# Side-chain replacements in a minibinder against an Acinetobacter DUF1311 protein

The binder covers a largely helical surface of a DUF1311 domain-containing protein from Acinetobacter. Two stretches of the target chain form this surface, which mixes aromatic and aliphatic side chains with charged groups and exposed loop backbone. The 78-residue minibinder meets it mainly through its first and third helices and its N-terminal loop.

Target sequence: MRLFGFGLVMVASTFFQAQAATGYSKQFIQCMSQSSGQTANKEKCLKKELKAHQKLLKGNYKNYLKVNPQRVETIKQEHRRFEKQRDQQCNMTSTGKYAKVQQYECALAMTIEQSNRYESRSKVIKR

Starting binder sequence: DDSDGKPSLAELRAEAKQMLEFAIHVLKDMKKEGGISEKQFKAKKKAVEKAFEKVVAEGSRRAYFLFYVVLYKIINSQ

Folding the sequences together gives this model.
């Protein structure tokens, strides 16, 4: 049967809602639980977890570019804007004693969120 | 289950509670050092506590990892 005379059938096929987003690793939770509230120990936990999620972000960003070749420049601009926003938001004035912990917490959360956003968008993109 | 290294929602809640208590500790030190007033301390403490209640009520992994951004913004806002 031909398409009912309207030409293009609706682009909106079934969309797949992203599965539960990647969050903190079990290693990170255990590290933070064992930190005993010491800022230096929390910094080590956060720094390690942030490094892992920066790597995931880079991978999800590259995949998002790959599956959306018609929007490469737009996506690059979005990514630059995200990086600028992360640096600006997470470098707000804070107490010196806790500044690094707070800055790492902020950067980690924003990095996870953006990484998950790219992953989710990649799964929704037409195939 | 930790087959893929993901913590349980209960573990995420426990971490969120620990981070709430750390945030309140930061606020107490800011007040003690003159960085915020008693009035600001009370308002910010209430705000972080309410934010924690909202995160627990939503109970999603996304809510738990975004909680750090919420805490950071409340502590450092003015």

All structures and binding effects described here come from computation rather than experiment. Each mutant is made from, and compared with, the working design, meaning the best-ranked sequence up to that point. Numbered positions always refer to the binder.

## The central faces of helices 1 and 3

Replacing F with Y at position 22 is predicted to diminish binding. In the starting design, this helix 1 phenylalanine rests against target K42, Y98 and V101. The mutant cannot be placed reliably on the target, so its contacts are unknown, but the site may lack room for the added hydroxyl.

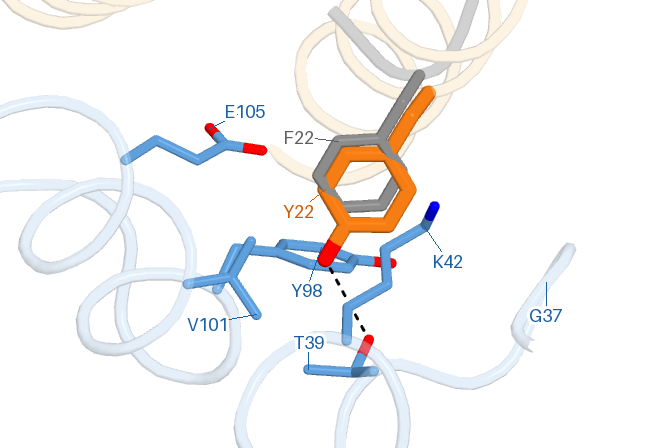
F to Y at position 22, with the old side chain in gray, the new one in orange and target residues, including K42, Y98 and V101, in blue. These views use one predicted model apiece and draw its polar contacts as dashes; the text goes by what most predictions agree on, which may be fewer bonds.

With Y to F at position 64 and Y to R at position 68, predicted binding is far weaker. Both lie on helix 3, where Y64 only grazes target Y24 and Y68 lies against target Y24 and E105. No dependable model of the mutant complex emerges. The more engaged position 68 is the likelier cause, although the replacements are not tested separately.

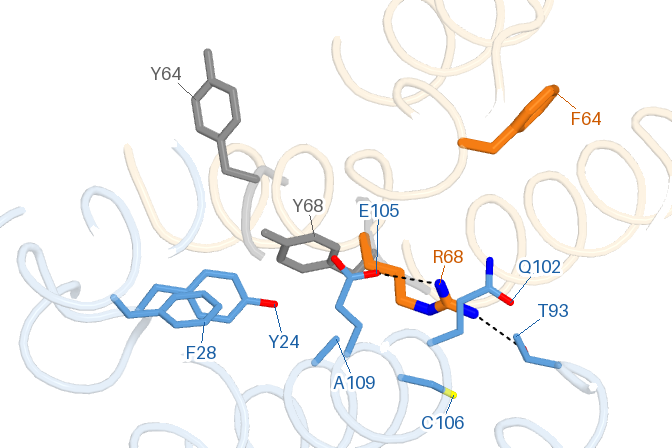
Y to R at position 68 and Y to F at position 64, near target Y24, E105 and A109.

The mutant combining F to N at position 22 with G to K at position 35 ranks far better. Binder N22 keeps the contacts with target Y98 and V101, gives up K42, and uses its amide to hydrogen-bond to the Y98 backbone. In the loop after helix 1, K35 bonds to the backbone of target T93, where glycine has no lasting contact. Binder E33 gains a hydrogen bond to target S94, while binder H25 and D29 lose theirs to Y98. The new backbone bonds plausibly outweigh these losses, but neither replacement can be credited alone. Both enter the working design.

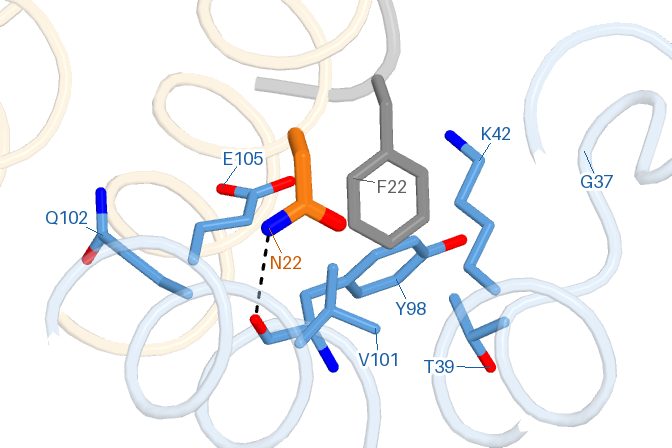
F to N at position 22, beside target K42, Y98 and V101.

Pairing L to E at position 12 with R to H at position 61 sends computed binding sharply down. In the working design, L12 of helix 1 sits at the edge of target Y24 and I29, whereas R61 of helix 3 has no stable partner on the target. The mutant's placement is uncertain, but a carboxylate beside that nonpolar patch is a reasonable suspect.

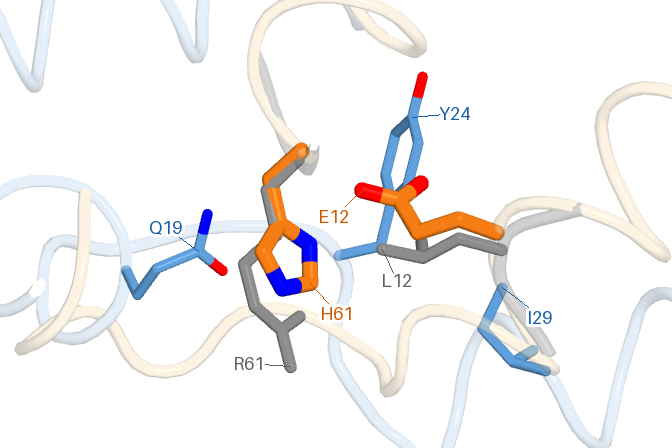
L to E at position 12 and R to H at position 61, overlaid on the earlier design's pose with target Q19, Y24 and I29.

Y to P at position 68 is predicted to boost binding. Proline retains the tyrosine's contacts with target E105 and A109 but no longer reaches Y24. Elsewhere, binder M19 settles against target Y24, binder V26 meets target Q102, and binder R62 regains a salt bridge with target E113. Proline often strains a helix, yet here its compact ring may let both helices seat more closely. The working design takes on P68.

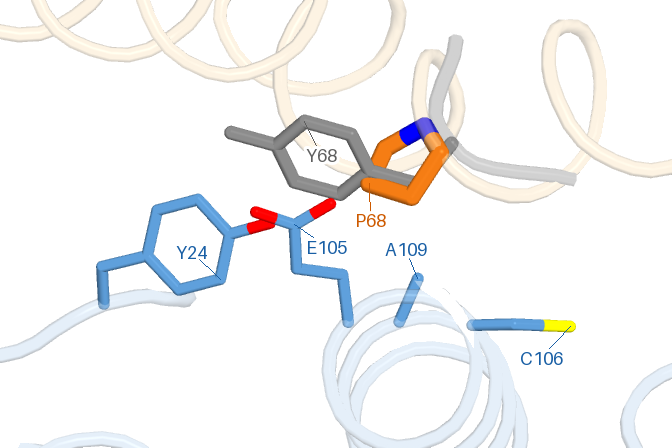
Y to P at position 68, with target Y24, E105 and A109.

K to P at position 6 together with P to K at position 68 is strongly disfavored by the calculation. Binder K6, in the N-terminal loop, only brushes target K26, while P68 fits against target E105 and A109. The mutant yields no trustworthy arrangement. Like the earlier arginine, lysine may be too long and polar for position 68 despite the nearby glutamate, though stiffening the loop with proline could also contribute.

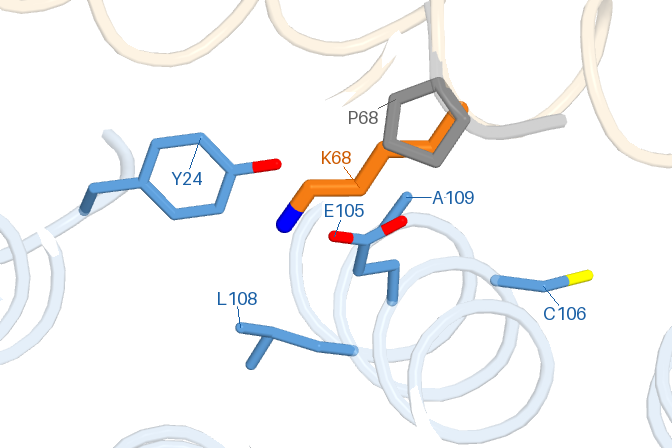
P to K at position 68, overlaid on the earlier design's pose near target Y24, E105 and A109.

## The rim of the interface and the N-terminal loop

E to H at position 33 leaves predicted binding about the same. The glutamate, late in helix 1, makes only glancing contact with target S94 and T95, and histidine makes none that persists. Little seems to depend on this side chain, and the working design keeps E33.

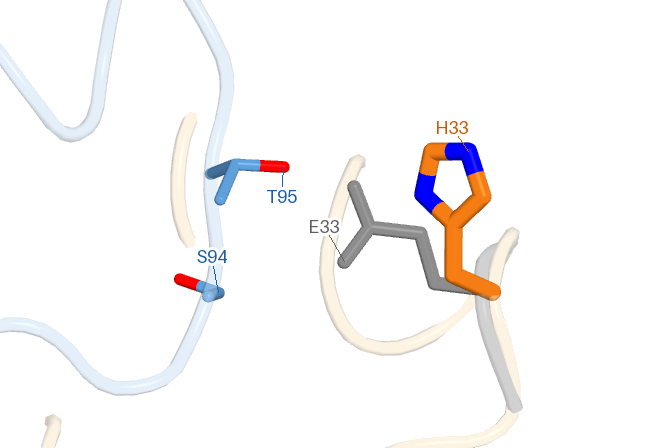
E to H at position 33, near target S94 and T95.

A mutant carrying L to V at position 12 and L to R at position 71 ranks worse. Valine keeps a faint contact with target Y24 but loses the one with I29. On helix 3, R71 lies more fully against target Q102 than leucine does and adds a salt bridge to target E105. The shorter reach at position 12 or the cost of desolvating arginine may outweigh that bridge, but the two effects cannot be separated.

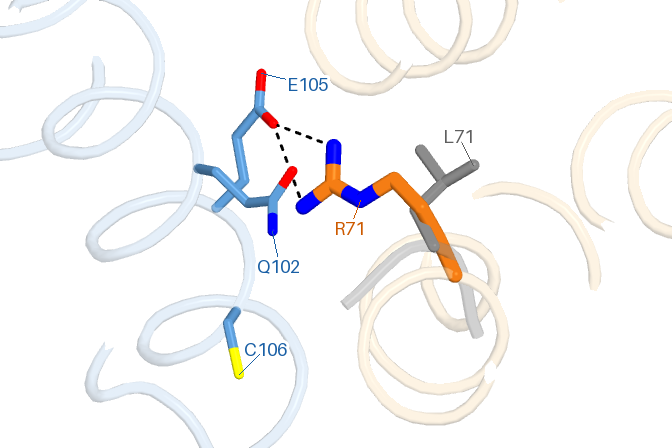
L to R at position 71, with target Q102, E105 and C106.

Computed binding holds steady with G to K at position 5. The loop glycine skims target S25 and K26, and lysine skims only K26. Binder L12 closes up against target Y24 and I29, without a net benefit, so G5 stays.

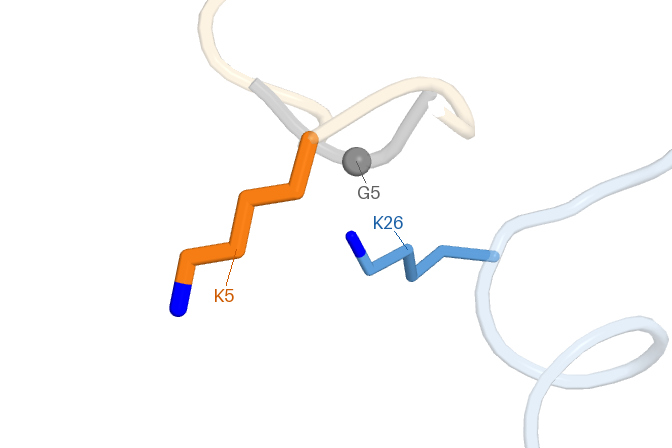
G to K at position 5 beside target K26, with the old binder overlaid on the new pose.

Q to L at position 18 ranks about level with the working design. This helix 1 glutamine hydrogen-bonds to target K42, whereas leucine only lightly touches target M32 and K42. Gains elsewhere may compensate, as binder E15 meets target F28, binder Y72 meets target N91, and binder K35 recovers its bond to the target T93 backbone. Q18 is retained.

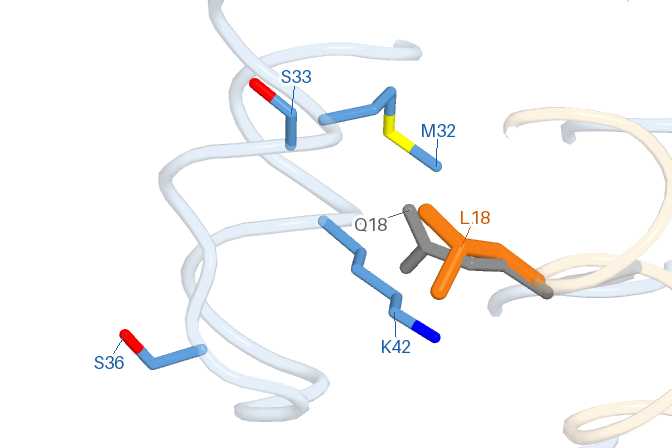
Q to L at position 18, near target M32 and K42.

Predicted binding is much weaker when K to N at position 6 accompanies R to H at position 62. Binder K6 has only a marginal contact with target K26, while R62 on helix 3 pairs with target E113 and lies near the like-charged target R117. The mutant has no reliable docked structure. Histidine, being mostly neutral, would probably forfeit the salt bridge, but this pair alone cannot show whether that causes the drop.

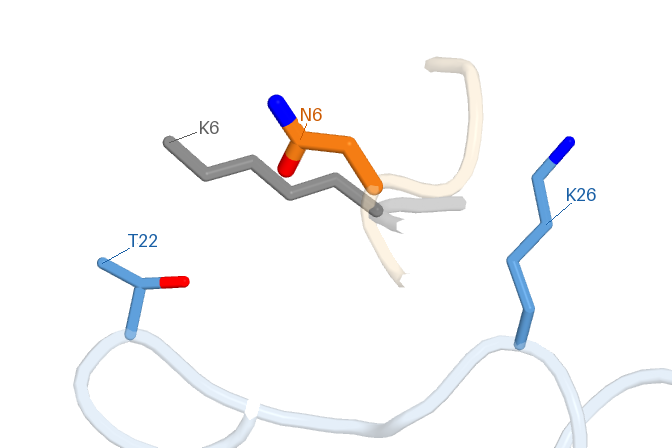
K to N at position 6, overlaid on the earlier design's pose with target T22 and K26.

The calculation is indifferent to M to Q at position 30. Methionine here, on helix 1, has no consistent contact with the target, and glutamine just reaches target M92 and S94. So slight an encounter apparently adds little, and M30 remains.

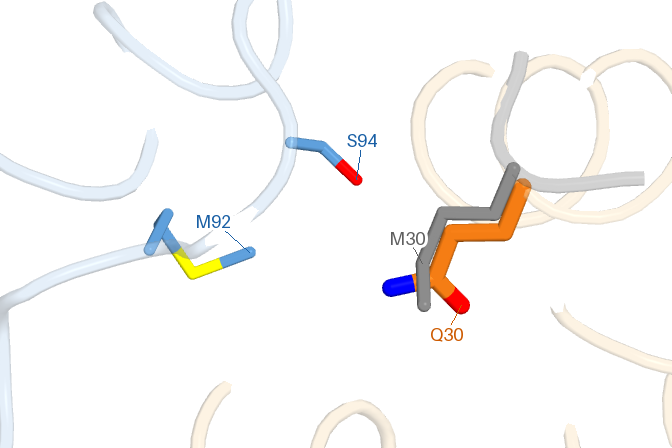
M to Q at position 30, with target M92 and S94.

E to D at position 11 has no appreciable effect on computed binding. Both acids lean on target I29 from helix 1, so shortening the side chain preserves its contact and its charge. Binder L12 gains packing against target Y24 and binder K35 bonds to the target T93 backbone, but the replacement is not carried forward.

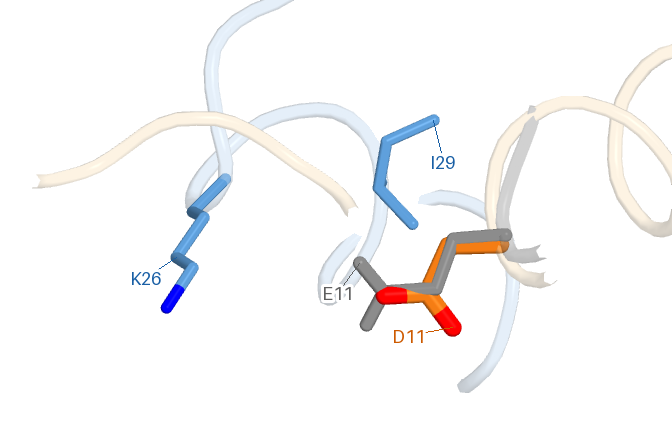
E to D at position 11, beside target K26 and I29.

## The nonpolar patch and the target loop around T93

Computed binding goes up with E to L at position 15 and Y to S at position 72. On helix 1, E15 lies against target I29 and M32, with its charge close to that of target E105. Leucine removes this likely repulsion and spreads across target Y24, F28, I29 and M32. On helix 3, Y72 hydrogen-bonds to the backbone of target Q89 and N91 and covers Q89, C90, M92 and C106. The much smaller serine keeps the C106 contact and bonds to target Q102 instead.

Neighboring binder residues adjust as well: Q18 moves its hydrogen bond from target K42 to the M32 backbone, and L12 takes up contact with target Y24 as M19 loses it. A better nonpolar match at position 15 is a plausible source of the gain, though serine may share in it. Both replacements join the working design.

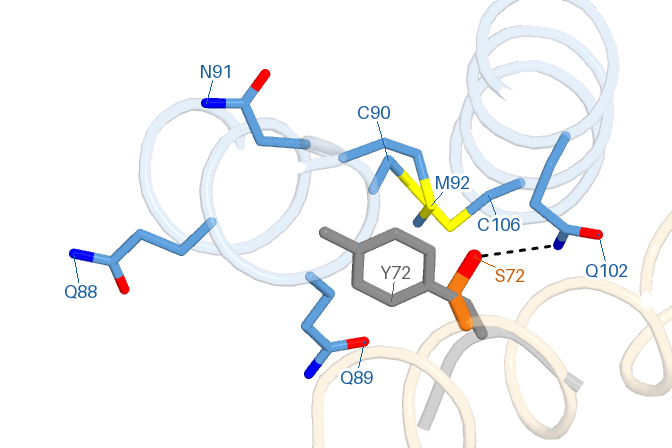
Y to S at position 72, among target Q89, N91, M92, Q102 and C106.

L to V at position 15 ranks about the same. Valine holds on to target I29 but falls short of Y24, F28 and M32. Meanwhile binder M19, L66 and I75 gain contacts with target Y24, E113 and M92, respectively. Leucine's full reach thus seems dispensable when other residues compensate, although L15 stays in the working design.

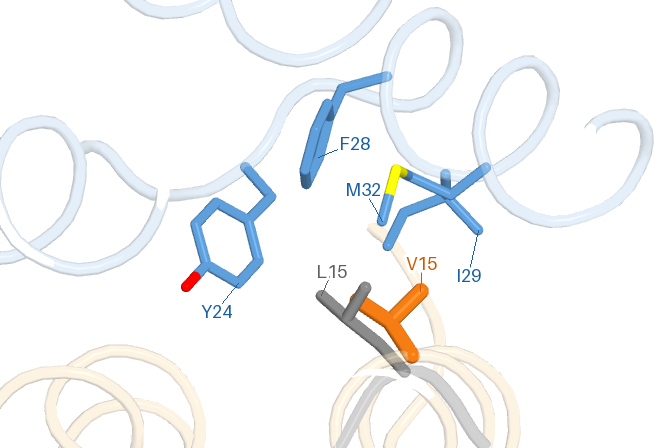
L to V at position 15, with target Y24, F28, I29 and M32.

With K to R at position 35, predicted binding is essentially unchanged. Both side chains lie along target T93 and hydrogen-bond to its backbone, and arginine also extends to target S94. Either long, basic donor appears to suit this loop, and K35 is kept.

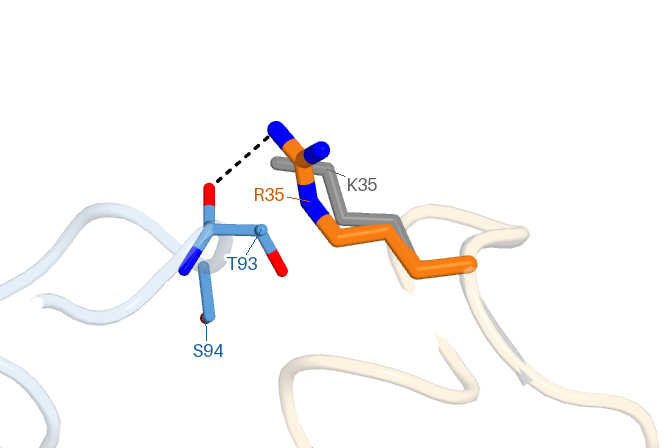
K to R at position 35, beside target T93 and S94.

The combination of E to V at position 11 and E to Y at position 33 is neither favored nor disfavored by the calculation. Valine maintains the contact with target I29. Tyrosine loses the glutamate's hydrogen bond and packing with target S94, while binder M30 comes into contact with that serine. Neither acid appears essential, and the working design is unaltered.

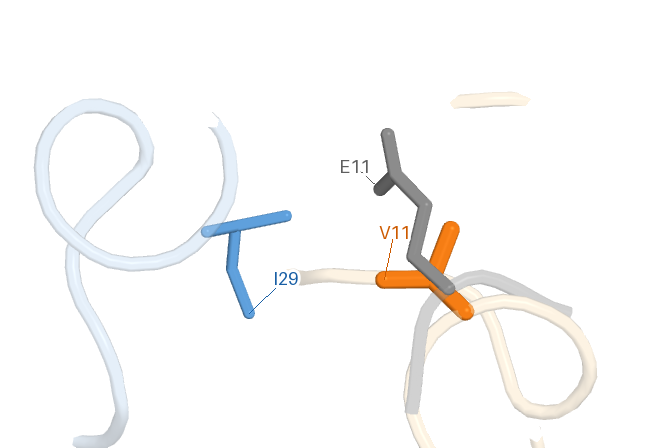
E to V at position 11, next to target I29.

## The N-terminal end of helix 3

R to G at position 61 with A to E at position 63 leaves computed binding about where it is. Neither position engages the target steadily before or after the change, which probably explains the tolerance. Binder L66 picks up a contact with target E113, but neither replacement is adopted.

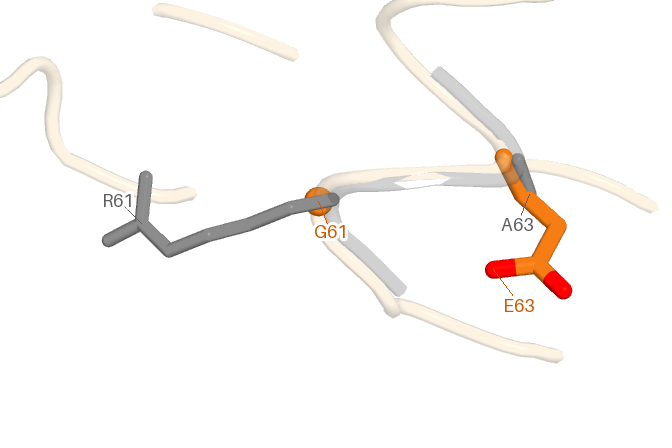
R to G at position 61 and A to E at position 63, with no target residue close enough to draw.

R to N at position 62 ranks on a par with the working design, which keeps R62. Arginine forms a salt bridge with target E113, and asparagine has no lasting target contact. The bridge therefore seems expendable in this background. The earlier drop with N6 and H62 may instead reflect the loop replacement, histidine itself or the different surrounding sequence.

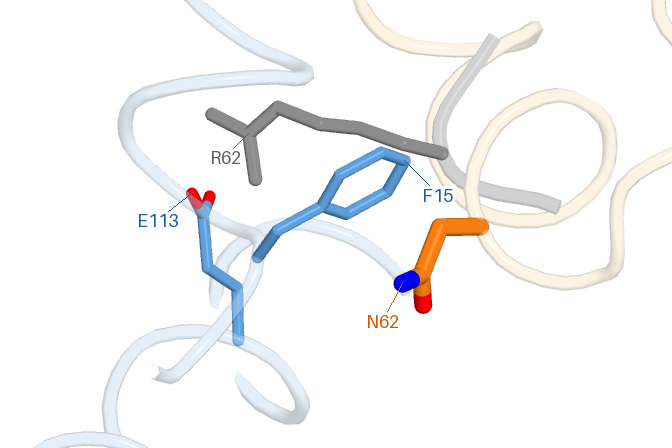
R to N at position 62, with target F15 and E113.

## The interface as a whole

The best design ranks far better than the start. It carries E to L at position 15, F to N at position 22, G to K at position 35, Y to P at position 68 and Y to S at position 72, and its interface is predicted with confidence.

Final binder sequence: DDSDGKPSLAELRALAKQMLENAIHVLKDMKKEGKISEKQFKAKKKAVEKAFEKVVAEGSRRAYFLFPVVLSKIINSQ

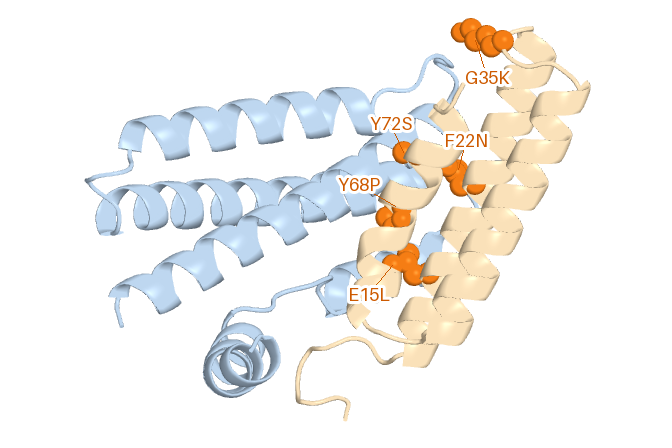
The whole final complex, with the target in pale blue, the binder in pale orange and side chains that differ from the start as orange spheres.

Along helix 1, the predictions favor nonpolar side chains facing the target patch of Y24, F28, I29 and M32: leucine at position 12 and leucine or valine at position 15, supported by binder P7 in the loop and F65 on helix 3. Further along, they favor hydrogen bonds to the target backbone, with asparagine at position 22 reaching target Y98 and lysine or arginine at position 35 reaching target T93. On helix 3, they favor compact residues, with proline at position 68 against target E105 and serine at position 72 against target Q102 and C106, while binder N76 bonds to the backbone of target Q89 and N91. Of the adopted replacements, only the proline shows its benefit in isolation.

The calculation disfavors tyrosine at position 22. It also disfavors paired replacements that put a long basic residue at position 68 or 71, put glutamate or valine at position 12, or remove binder K6, although the partner replacement may contribute in each case. Positions 5, 11, 18, 30, 33 and 63 tolerate the replacements tried, as do position 61 with glycine and position 62 with asparagine. Overall, the predictions favor well-fitted nonpolar contacts and hydrogen bonds to the target backbone over additional salt bridges.